# Minibinder design against an Escherichia coli RHS repeat protein

The target was an RHS repeat protein from Escherichia coli, possibly a single domain of it. The site lay across a run of β-strands and their loops, where exposed tyrosines and tryptophans were interspersed with aliphatic and charged side chains. No binding was measured for this document; every structure and outcome is a prediction.

Target sequence: MEYGPFDLPVARTDGEGHRWWYRYDKDTLQLTEVINPQGESYLYVLDNCGRVTEERDWGGVVWRYRYDADGLCTARVNGLEETILYSRDAAGRLAEVITPEGKTQYAYDKSGRLTGIFSPDGISQRTGYDERGRVNVTTQGRRAGKDHQKFTFCTK

Starting minibinder, 67 residues: MERKLPFRVFDENGNRIPELLEARSIEEALEKLKKYSGEEVAIIEESKNTYIVFVGGKIYHIDLPKR

Predicted starting complex, target first:
């Protein structure tokens, strides 16, 4: 990783030797552009608070984001007119995500860690944690208390 | 030739994190997310356009890249 002013990454060579470039807003120092090895630009549009309100990917697909008064995202809309809505609990944690596929609901423990995911089809997943707060168990079952353990790790 | 595409990351509040996981697959993107976060990472659920992922006990969403 190559760094410019303010210790911001400005260029990277990936594991295949290809070059990536990064550009930033001169005032906020927030990322506004990622240039891929083909020279295509991924663009970000920021609001007054430095939050991403719009982005254009390398394929030209535009995504737009809406935020509430507390700065939490309430909706995202992709360039294919798919809308994803977010609702939150009293603590501001993500409680529901509504997509064209349906509504997914989330449950948390007292420390704010995710303990359950409930899909629109009635399928649920529950998660367990070890003493260090790492995920050590994920169970899948129906809402009526039948559980099945499932783990997927990003390795290899 | 298959090129790397951006996997868009959304934090536990659904907020867009500008970090881009340039990868050819979700598996490679998750390896990069593990390096970036320093946390254990696990897929909890896969939809056709989005993965629900644990990162250190918090829910992140990763959108599949568009063409």
């Amino acid at each position: 990783m190559e760094y410019g002013p303010f210790d911001l990454p400005v260029a990277r060579t990936d594991g295949e030797g290809h070059r990536w470039w990064y550009r930033y807003d001169k005032d906020t120092l927030q990322l506004t552009e990622v240039i891929n090895p083909q020279g295509e630009s991924y663009l970000y549009v920021l609001d007054n608070c430095g939050r991403v309100t719009e982005e254009r990917d390398w394929g030209g697909v535009v995504w737009r984001y809406r935020y509430d008064a507390d700065g939490l995202c309430t909706a995202r809309v992709n360039g294919l007119e798919e809308t994803i809505l977010y609702s939150r609990d009293a603590a501001g944690r993500l409680a529901e995500v509504i997509t064209p596929e349906g509504k997914t609901q989330y449950a948390y423990d007292k420390s704010g860690r995710l303990t359950g995911i409930f899909s629109p089809d009635g399928i649920s997943q529950r998660t367990g944690y070890d003493e260090r707060g790492r995920v050590n168990v994920t169970t899948q079952g129906r809402r009526a208390g039948k559980d099945h353990q499932k783990f997927t790790f990003c390795t290899k | 030739m298959e090129r790397k595409l951006p996997f868009r990351v959304f934090d536990e509040n659904g907020n867009r994190i500008p970090e881009l996981l340039e990868a050819r697959s979700i598996e490679e993107a998750l390896e990069k997310l593990k390096k970036y976060s320093g946390e254990e990472v696990a897929i909890i659920e896969e939809s056709k356009n989005t993965y629900i992922v644990f990162v250190g006990g918090k829910i992140y969403h990763i959108d599949l890249p568009k063409r």

Each variant was made from the working design, the best up to that point, and compared with it.

## 1. E12I/K34Q

E12I/K34Q was predicted to be harmful. Binder Glu12, in a loop, had only grazed target Leu94, while binder Lys34, in the helix, had brushed target Thr155. The variant had no reliable pose. Such faint contacts did not explain the result, and neither mutation could be singled out.

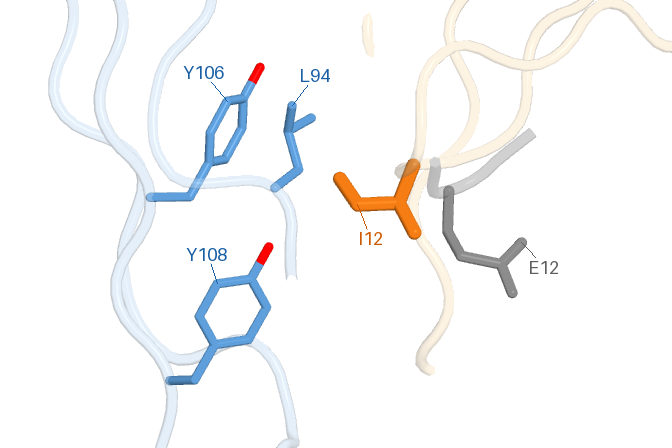
Close-up of E12I with target Leu94, Tyr106 and Tyr108, showing the old side chain in gray, the new one in orange and target residues in blue. Dashes in these pictures mark polar contacts in a single prediction; some don't hold up in repeat predictions, and the text doesn't count them.

## 2. R16L

R16L came out behind in the prediction and could not be placed with confidence. From its loop, binder Arg16 had formed a salt bridge with target Glu55, hydrogen-bonded to Tyr44 and packed against Val52 and Tyr65. Leucine offered a hydrophobic surface but none of the polar interactions, which probably accounted for the setback.

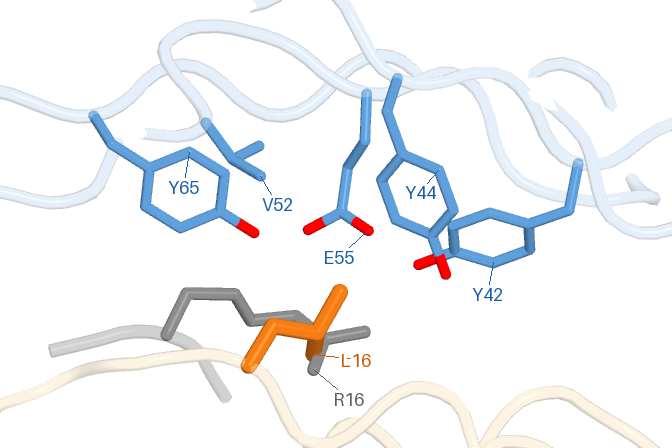
R16L beside target Tyr42, Tyr44, Val52, Glu55 and Tyr65.

## 3. R16T

R16T also ranked worse, with no dependable binding mode. Threonine can form hydrogen bonds, but it is short and neutral. It presumably could not replace the arginine's reach toward target Tyr44 or its pairing with Glu55.

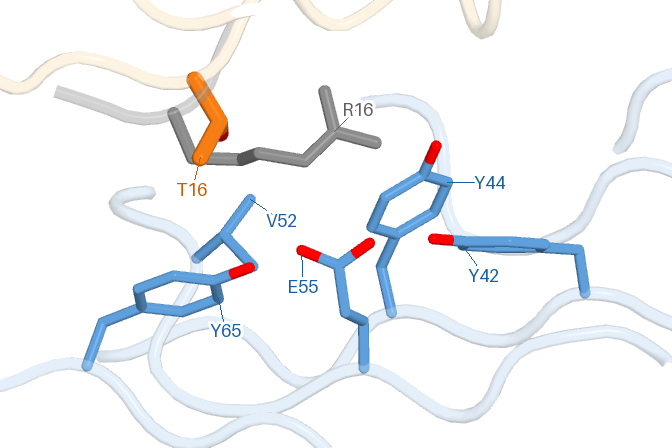
R16T laid onto the earlier design's pose, with target Tyr42, Tyr44, Val52, Glu55 and Tyr65.

## 4. R16Y/G57V

R16Y/G57V was less likely to bind, by the model, and its placement was uncertain. Tyrosine restored bulk at binder position 16 without a charge to complement target Glu55. Binder Gly57 had made no lasting target contact, though valine could have strained its loop. Losing the arginine fitted the earlier results, but either mutation may have contributed.

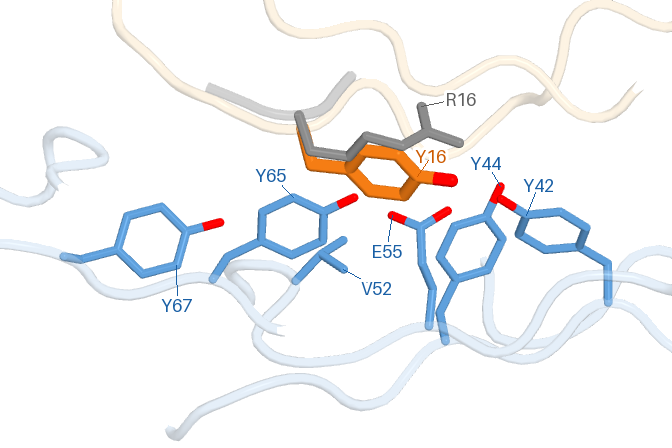
R16Y laid onto the earlier design's pose, near target Tyr42, Tyr44, Val52, Glu55, Tyr65 and Tyr67.

## 5. I59V

I59V was predicted to improve binding and became the working design. In the binder's fourth strand, Ile59 had packed against target Tyr106, Tyr108 and Leu114; valine gave up Tyr108, and the pose shifted.

Binder Asn13 gained a backbone-to-backbone hydrogen bond with target Cys73, and binder Pro18 and Leu21 reached target Val52 and Val34, respectively. Binder Pro6 left target Tyr42, and binder Asn15 lost its bonds to the backbone of target Gly71 and Cys73. The smaller side chain may have let the whole binder settle more favorably.

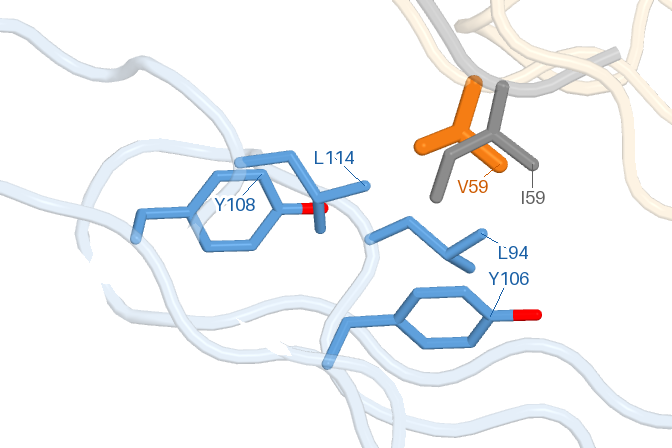
I59V with target Leu94, Tyr106, Tyr108 and Leu114.

## 6. E22L

E22L was predicted to impair binding. Binder Glu22, a loop residue, had rested on target Trp20 and formed a salt bridge with Arg12. Leucine kept Trp20 and added Trp58 but could not pair with the arginine. Elsewhere, binder Leu21 left target Val34 and Tyr42, while binder Asn15 regained its hydrogen bonds. The added contacts apparently did not make up for the losses.

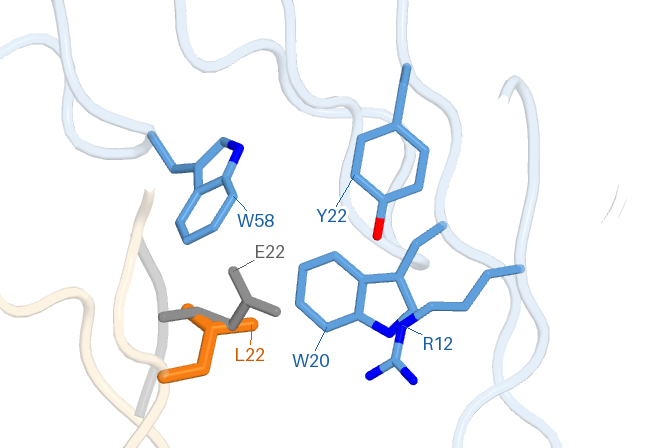
E22L among target Arg12, Trp20, Tyr22 and Trp58.

## 7. K4F

K4F came out ahead in the prediction and was carried forward alongside I59V. Binder Lys4, in the N-terminal loop, had packed on target Trp20 while holding its positive charge close to Arg12. Phenylalanine kept the packing and removed that repulsion, a plausible source of the gain. Binder Pro6 also returned to target Tyr42, and binder Asn15 to the backbone of target Gly71.

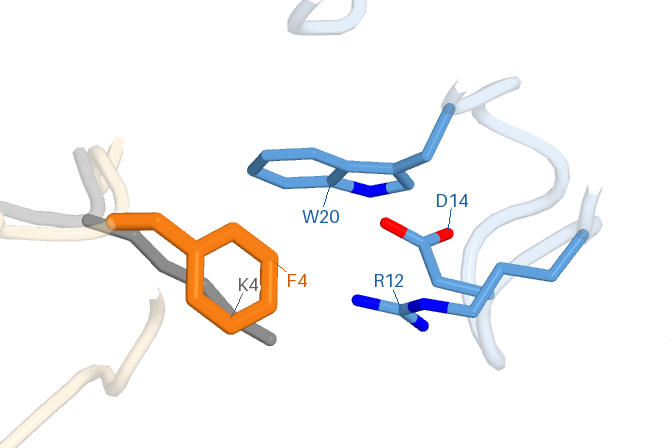
K4F next to target Arg12, Asp14 and Trp20.

## 8. E22W

E22W ranked worse than the working design. Like leucine, tryptophan packed against target Trp20 and Trp58. It gave up the salt bridge to target Arg12 and a hydrogen bond that the glutamate had by then made to target Tyr22. Even a large ring seemed a poor exchange for the carboxylate.

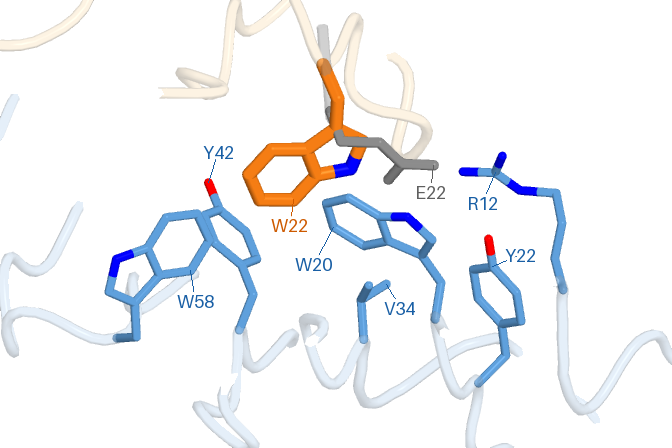
E22W with target Arg12, Trp20, Tyr22, Val34, Tyr42 and Trp58.

## 9. R8Y/F54L

R8Y/F54L was predicted to be very harmful, and no credible pose emerged. Arg8, in the binder's first strand, had made salt bridges with target Glu55 and Asp57, hydrogen-bonded to Tyr42 and lain against Trp63. Phe54, in the binder's third strand, had packed on target Leu114, Tyr129 and Val135. Removing the positive charge beside an acidic patch was the likelier cause, although this variant could not separate the mutations.

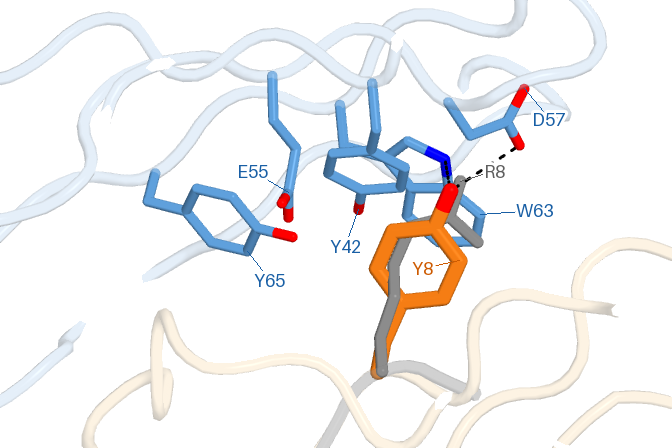
R8Y near target Tyr42, Glu55, Asp57, Trp63 and Tyr65.

## 10. R3H/L21R

R3H/L21R fell far behind in the prediction, without a trustworthy pose. Binder Arg3 had scarcely met target Gln38 and Glu40, whereas binder Leu21, also in a loop, had nestled against target Val34, Tyr42 and Trp58. Putting a charge into that hydrophobic patch could well have been costly, but L21R was not tested alone.

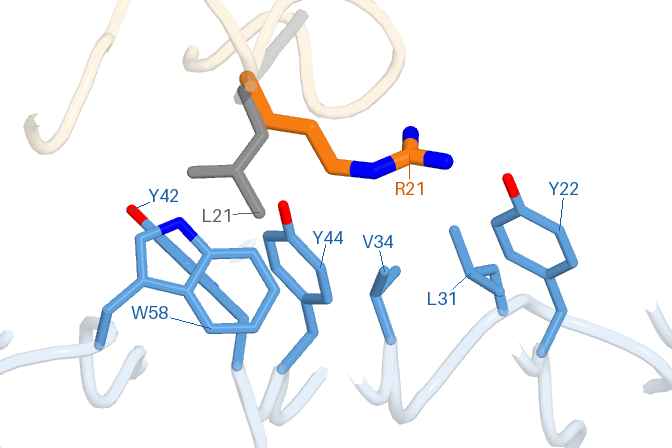
L21R with target Tyr22, Leu31, Val34, Tyr42, Tyr44 and Trp58.

## 11. N13Y/I43R

N13Y/I43R ranked about the same and was not kept. Tyrosine at binder loop position 13 retained the packing on target Leu72 and the backbone hydrogen bond to Arg88, but lost the backbone bond with Cys73. In the binder's second strand, Ile43 had lacked a steady partner; arginine there hydrogen-bonded to target Gln125 and touched Thr138. These and other small gains and losses may have cancelled out.

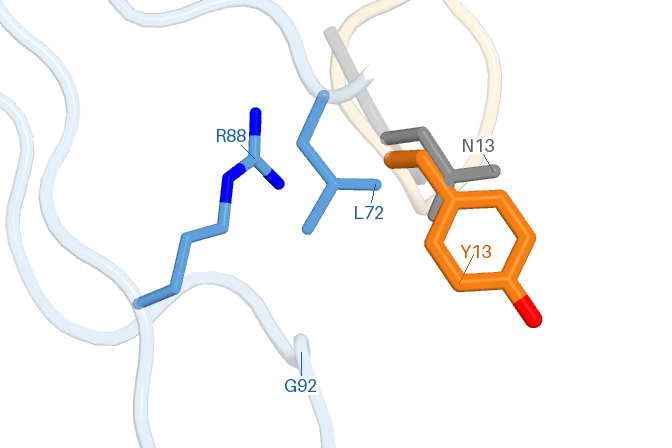
N13Y beside target Leu72, Arg88 and Gly92.

## 12. R8N

R8N made binding much less likely, by the model, and left the binder without a reliable position. Asparagine is polar, but it lacks the charge and length with which arginine had engaged target Glu55, Asp57, Tyr42 and Trp63. This single mutation showed the importance of binder Arg8 in the prediction and suggested that its loss could also explain variant 9.

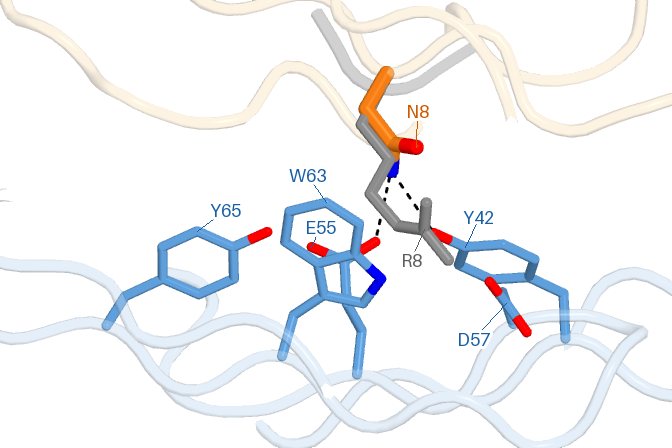
R8N with target Tyr42, Glu55, Asp57, Trp63 and Tyr65.

## 13. F10H

F10H was predicted to impair binding. Phe10, in the binder's first strand, had packed against target Tyr65 and Arg76. Histidine stayed on Arg76 and hydrogen-bonded to it, but lost Tyr65. Despite some new packing elsewhere, hydrogen bonds from binder Asn13 to target Cys73 and from binder Arg16 to target Tyr44 also disappeared. The larger, less polar ring probably seated this region better.

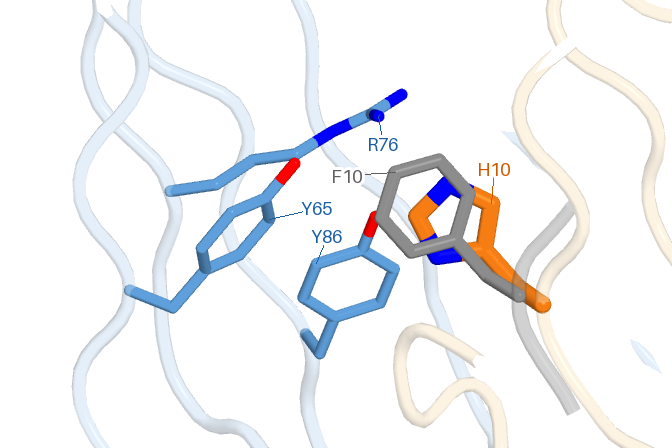
F10H near target Tyr65, Arg76 and Tyr86.

## 14. E22A

E22A came out behind in the prediction. Alanine still touched target Trp20 but offered nothing to Arg12 or Tyr22. Binder Pro6 also left target Tyr42, while the backbone of binder Glu12 gained a bond to target Arg88. With small, medium and large replacements all ranking worse, the missing carboxylate was a better explanation than size.

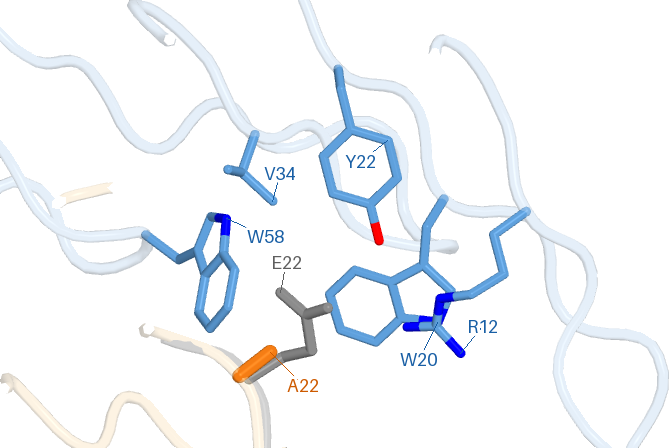
E22A among target Arg12, Trp20, Tyr22, Val34 and Trp58.

## 15. F10D/N15L

F10D/N15L ranked far worse, and the model found no convincing pose. Aspartate removed the ring that had lain on target Tyr65 and Arg76. Leucine replaced binder Asn15, a loop residue that had packed on target Tyr67 and hydrogen-bonded to the backbone of Gly71, with a side chain unable to donate that bond. Either loss could have mattered.

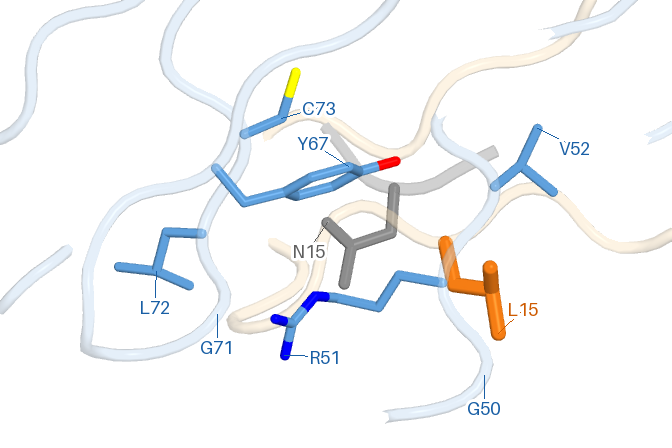
N15L laid onto the earlier design's pose, with target Arg51, Val52, Tyr67, Gly71, Leu72 and Cys73.

## 16. M1G

M1G was predicted to be helpful and joined K4F and I59V in the working design. The binder's terminal methionine had only skimmed target Gln38, and glycine made no steady contact. Binder Asn15 lost its bond to target Gly71, and binder Arg24 its salt bridge with target Glu16. The contacts did not explain the improvement.

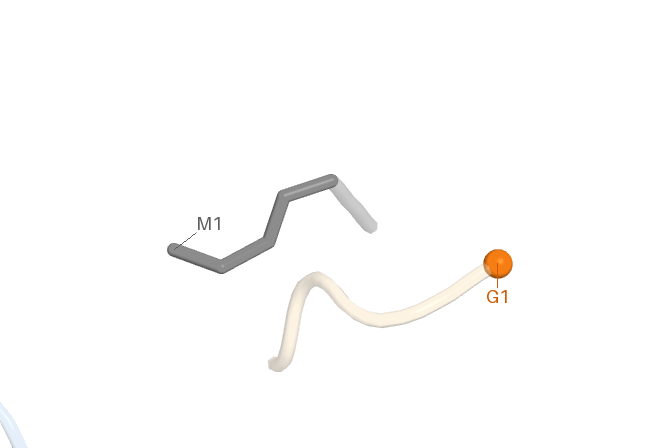
M1G with the old binder laid onto the new pose and no target residue close enough to be drawn.

## 17. I44V

I44V was predicted to be harmless but brought no advantage, so isoleucine stayed. Either side chain, projecting from the binder's second strand, packed against target Ile117 and Val137. This hydrophobic patch seemed indifferent to the extra carbon.

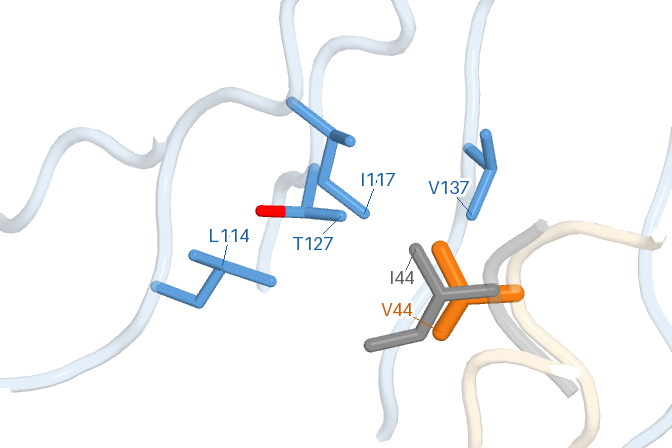
I44V with target Leu114, Ile117, Thr127 and Val137.

## 18. R16L

R16L, now on the updated working design, was predicted to be strongly harmful and again gave no confident placement. Binder Arg16 had still been packing on target Val52, hydrogen-bonding to Tyr44 and forming its salt bridge with Glu55. The mutations accepted since variant 2 had evidently not made it dispensable.

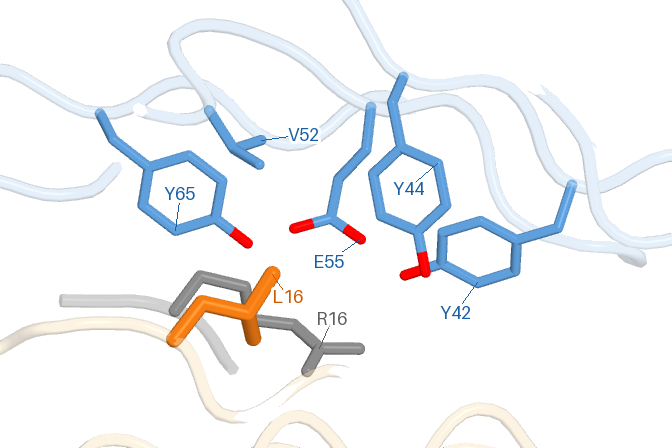
R16L against target Tyr42, Tyr44, Val52, Glu55 and Tyr65.

## 19. N15H/F54L

N15H/F54L came out ahead in the prediction and was adopted. Binder Asn15 had been touching only target Tyr67; histidine kept that contact, added Arg51 and restored the hydrogen bond to the Gly71 backbone. Leucine at binder position 54 retained the phenylalanine's contacts with target Tyr129 and Val135 and also reached Leu114.

Binder Ile44 gained target Thr127, and a salt bridge formed between binder Lys48 and target Glu101 as one between binder Lys66 and target Glu82 was lost. Neither mutation could be credited alone, but the tolerance of Leu54 here pointed further to R8Y as the problem in variant 9.

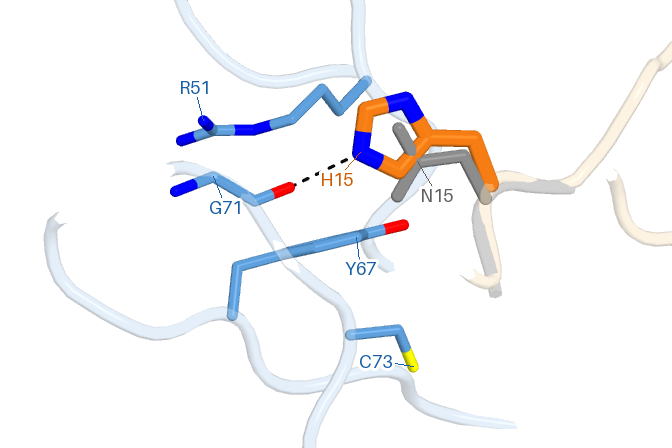
N15H beside target Arg51, Tyr67, Gly71 and Cys73.

## Final design

The best design overall carried M1G/K4F/N15H/F54L/I59V. It ranked far better than the start, and its interface was predicted with confidence.

Final sequence: GERFLPFRVFDENGHRIPELLEARSIEEALEKLKKYSGEEVAIIEESKNTYIVLVGGKVYHIDLPKR

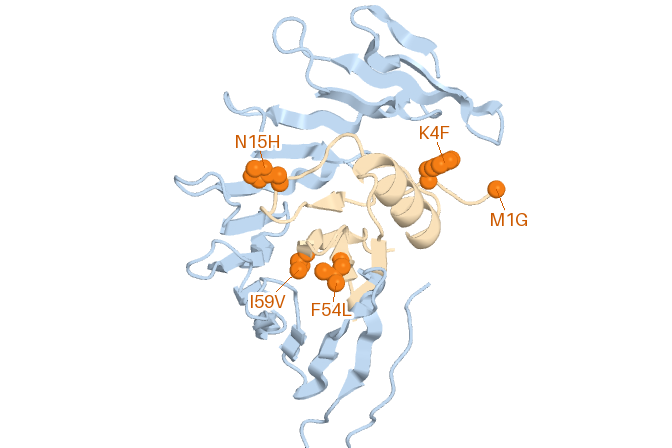
The whole final complex, with the target in pale blue, the binder in pale orange and side chains that differ from the start as orange spheres.

## What the target wanted from a binder

The predictions favored long, positively charged side chains at binder positions 8 and 16, facing the area around target Glu55. In the final model, binder Arg16 kept its salt bridge, although Arg8 only packed against target Glu55 and Trp63. Binder position 22 did best with glutamate, paired with target Arg12 and Tyr22.

Nonpolar packing surrounded these charges. Phenylalanine was favored at binder position 4, on target Trp20, and at position 10, on target Tyr65 and Arg76. Binder Leu21 covered target Val34, Tyr42 and Trp58. Modest aliphatic side chains suited the target's Leu114, Ile117 and Val135 region: isoleucine or valine at binder position 44, valine at 59 and leucine at 54. The last was accepted only together with His15, which hydrogen-bonded to the target backbone.

The predictions argued against replacing binder Arg8, Arg16 or Glu22 with neutral residues, making position 10 polar, or keeping lysine at position 4 beside target Arg12. A charge at binder position 21 also looked risky, though that evidence came only from a double mutation.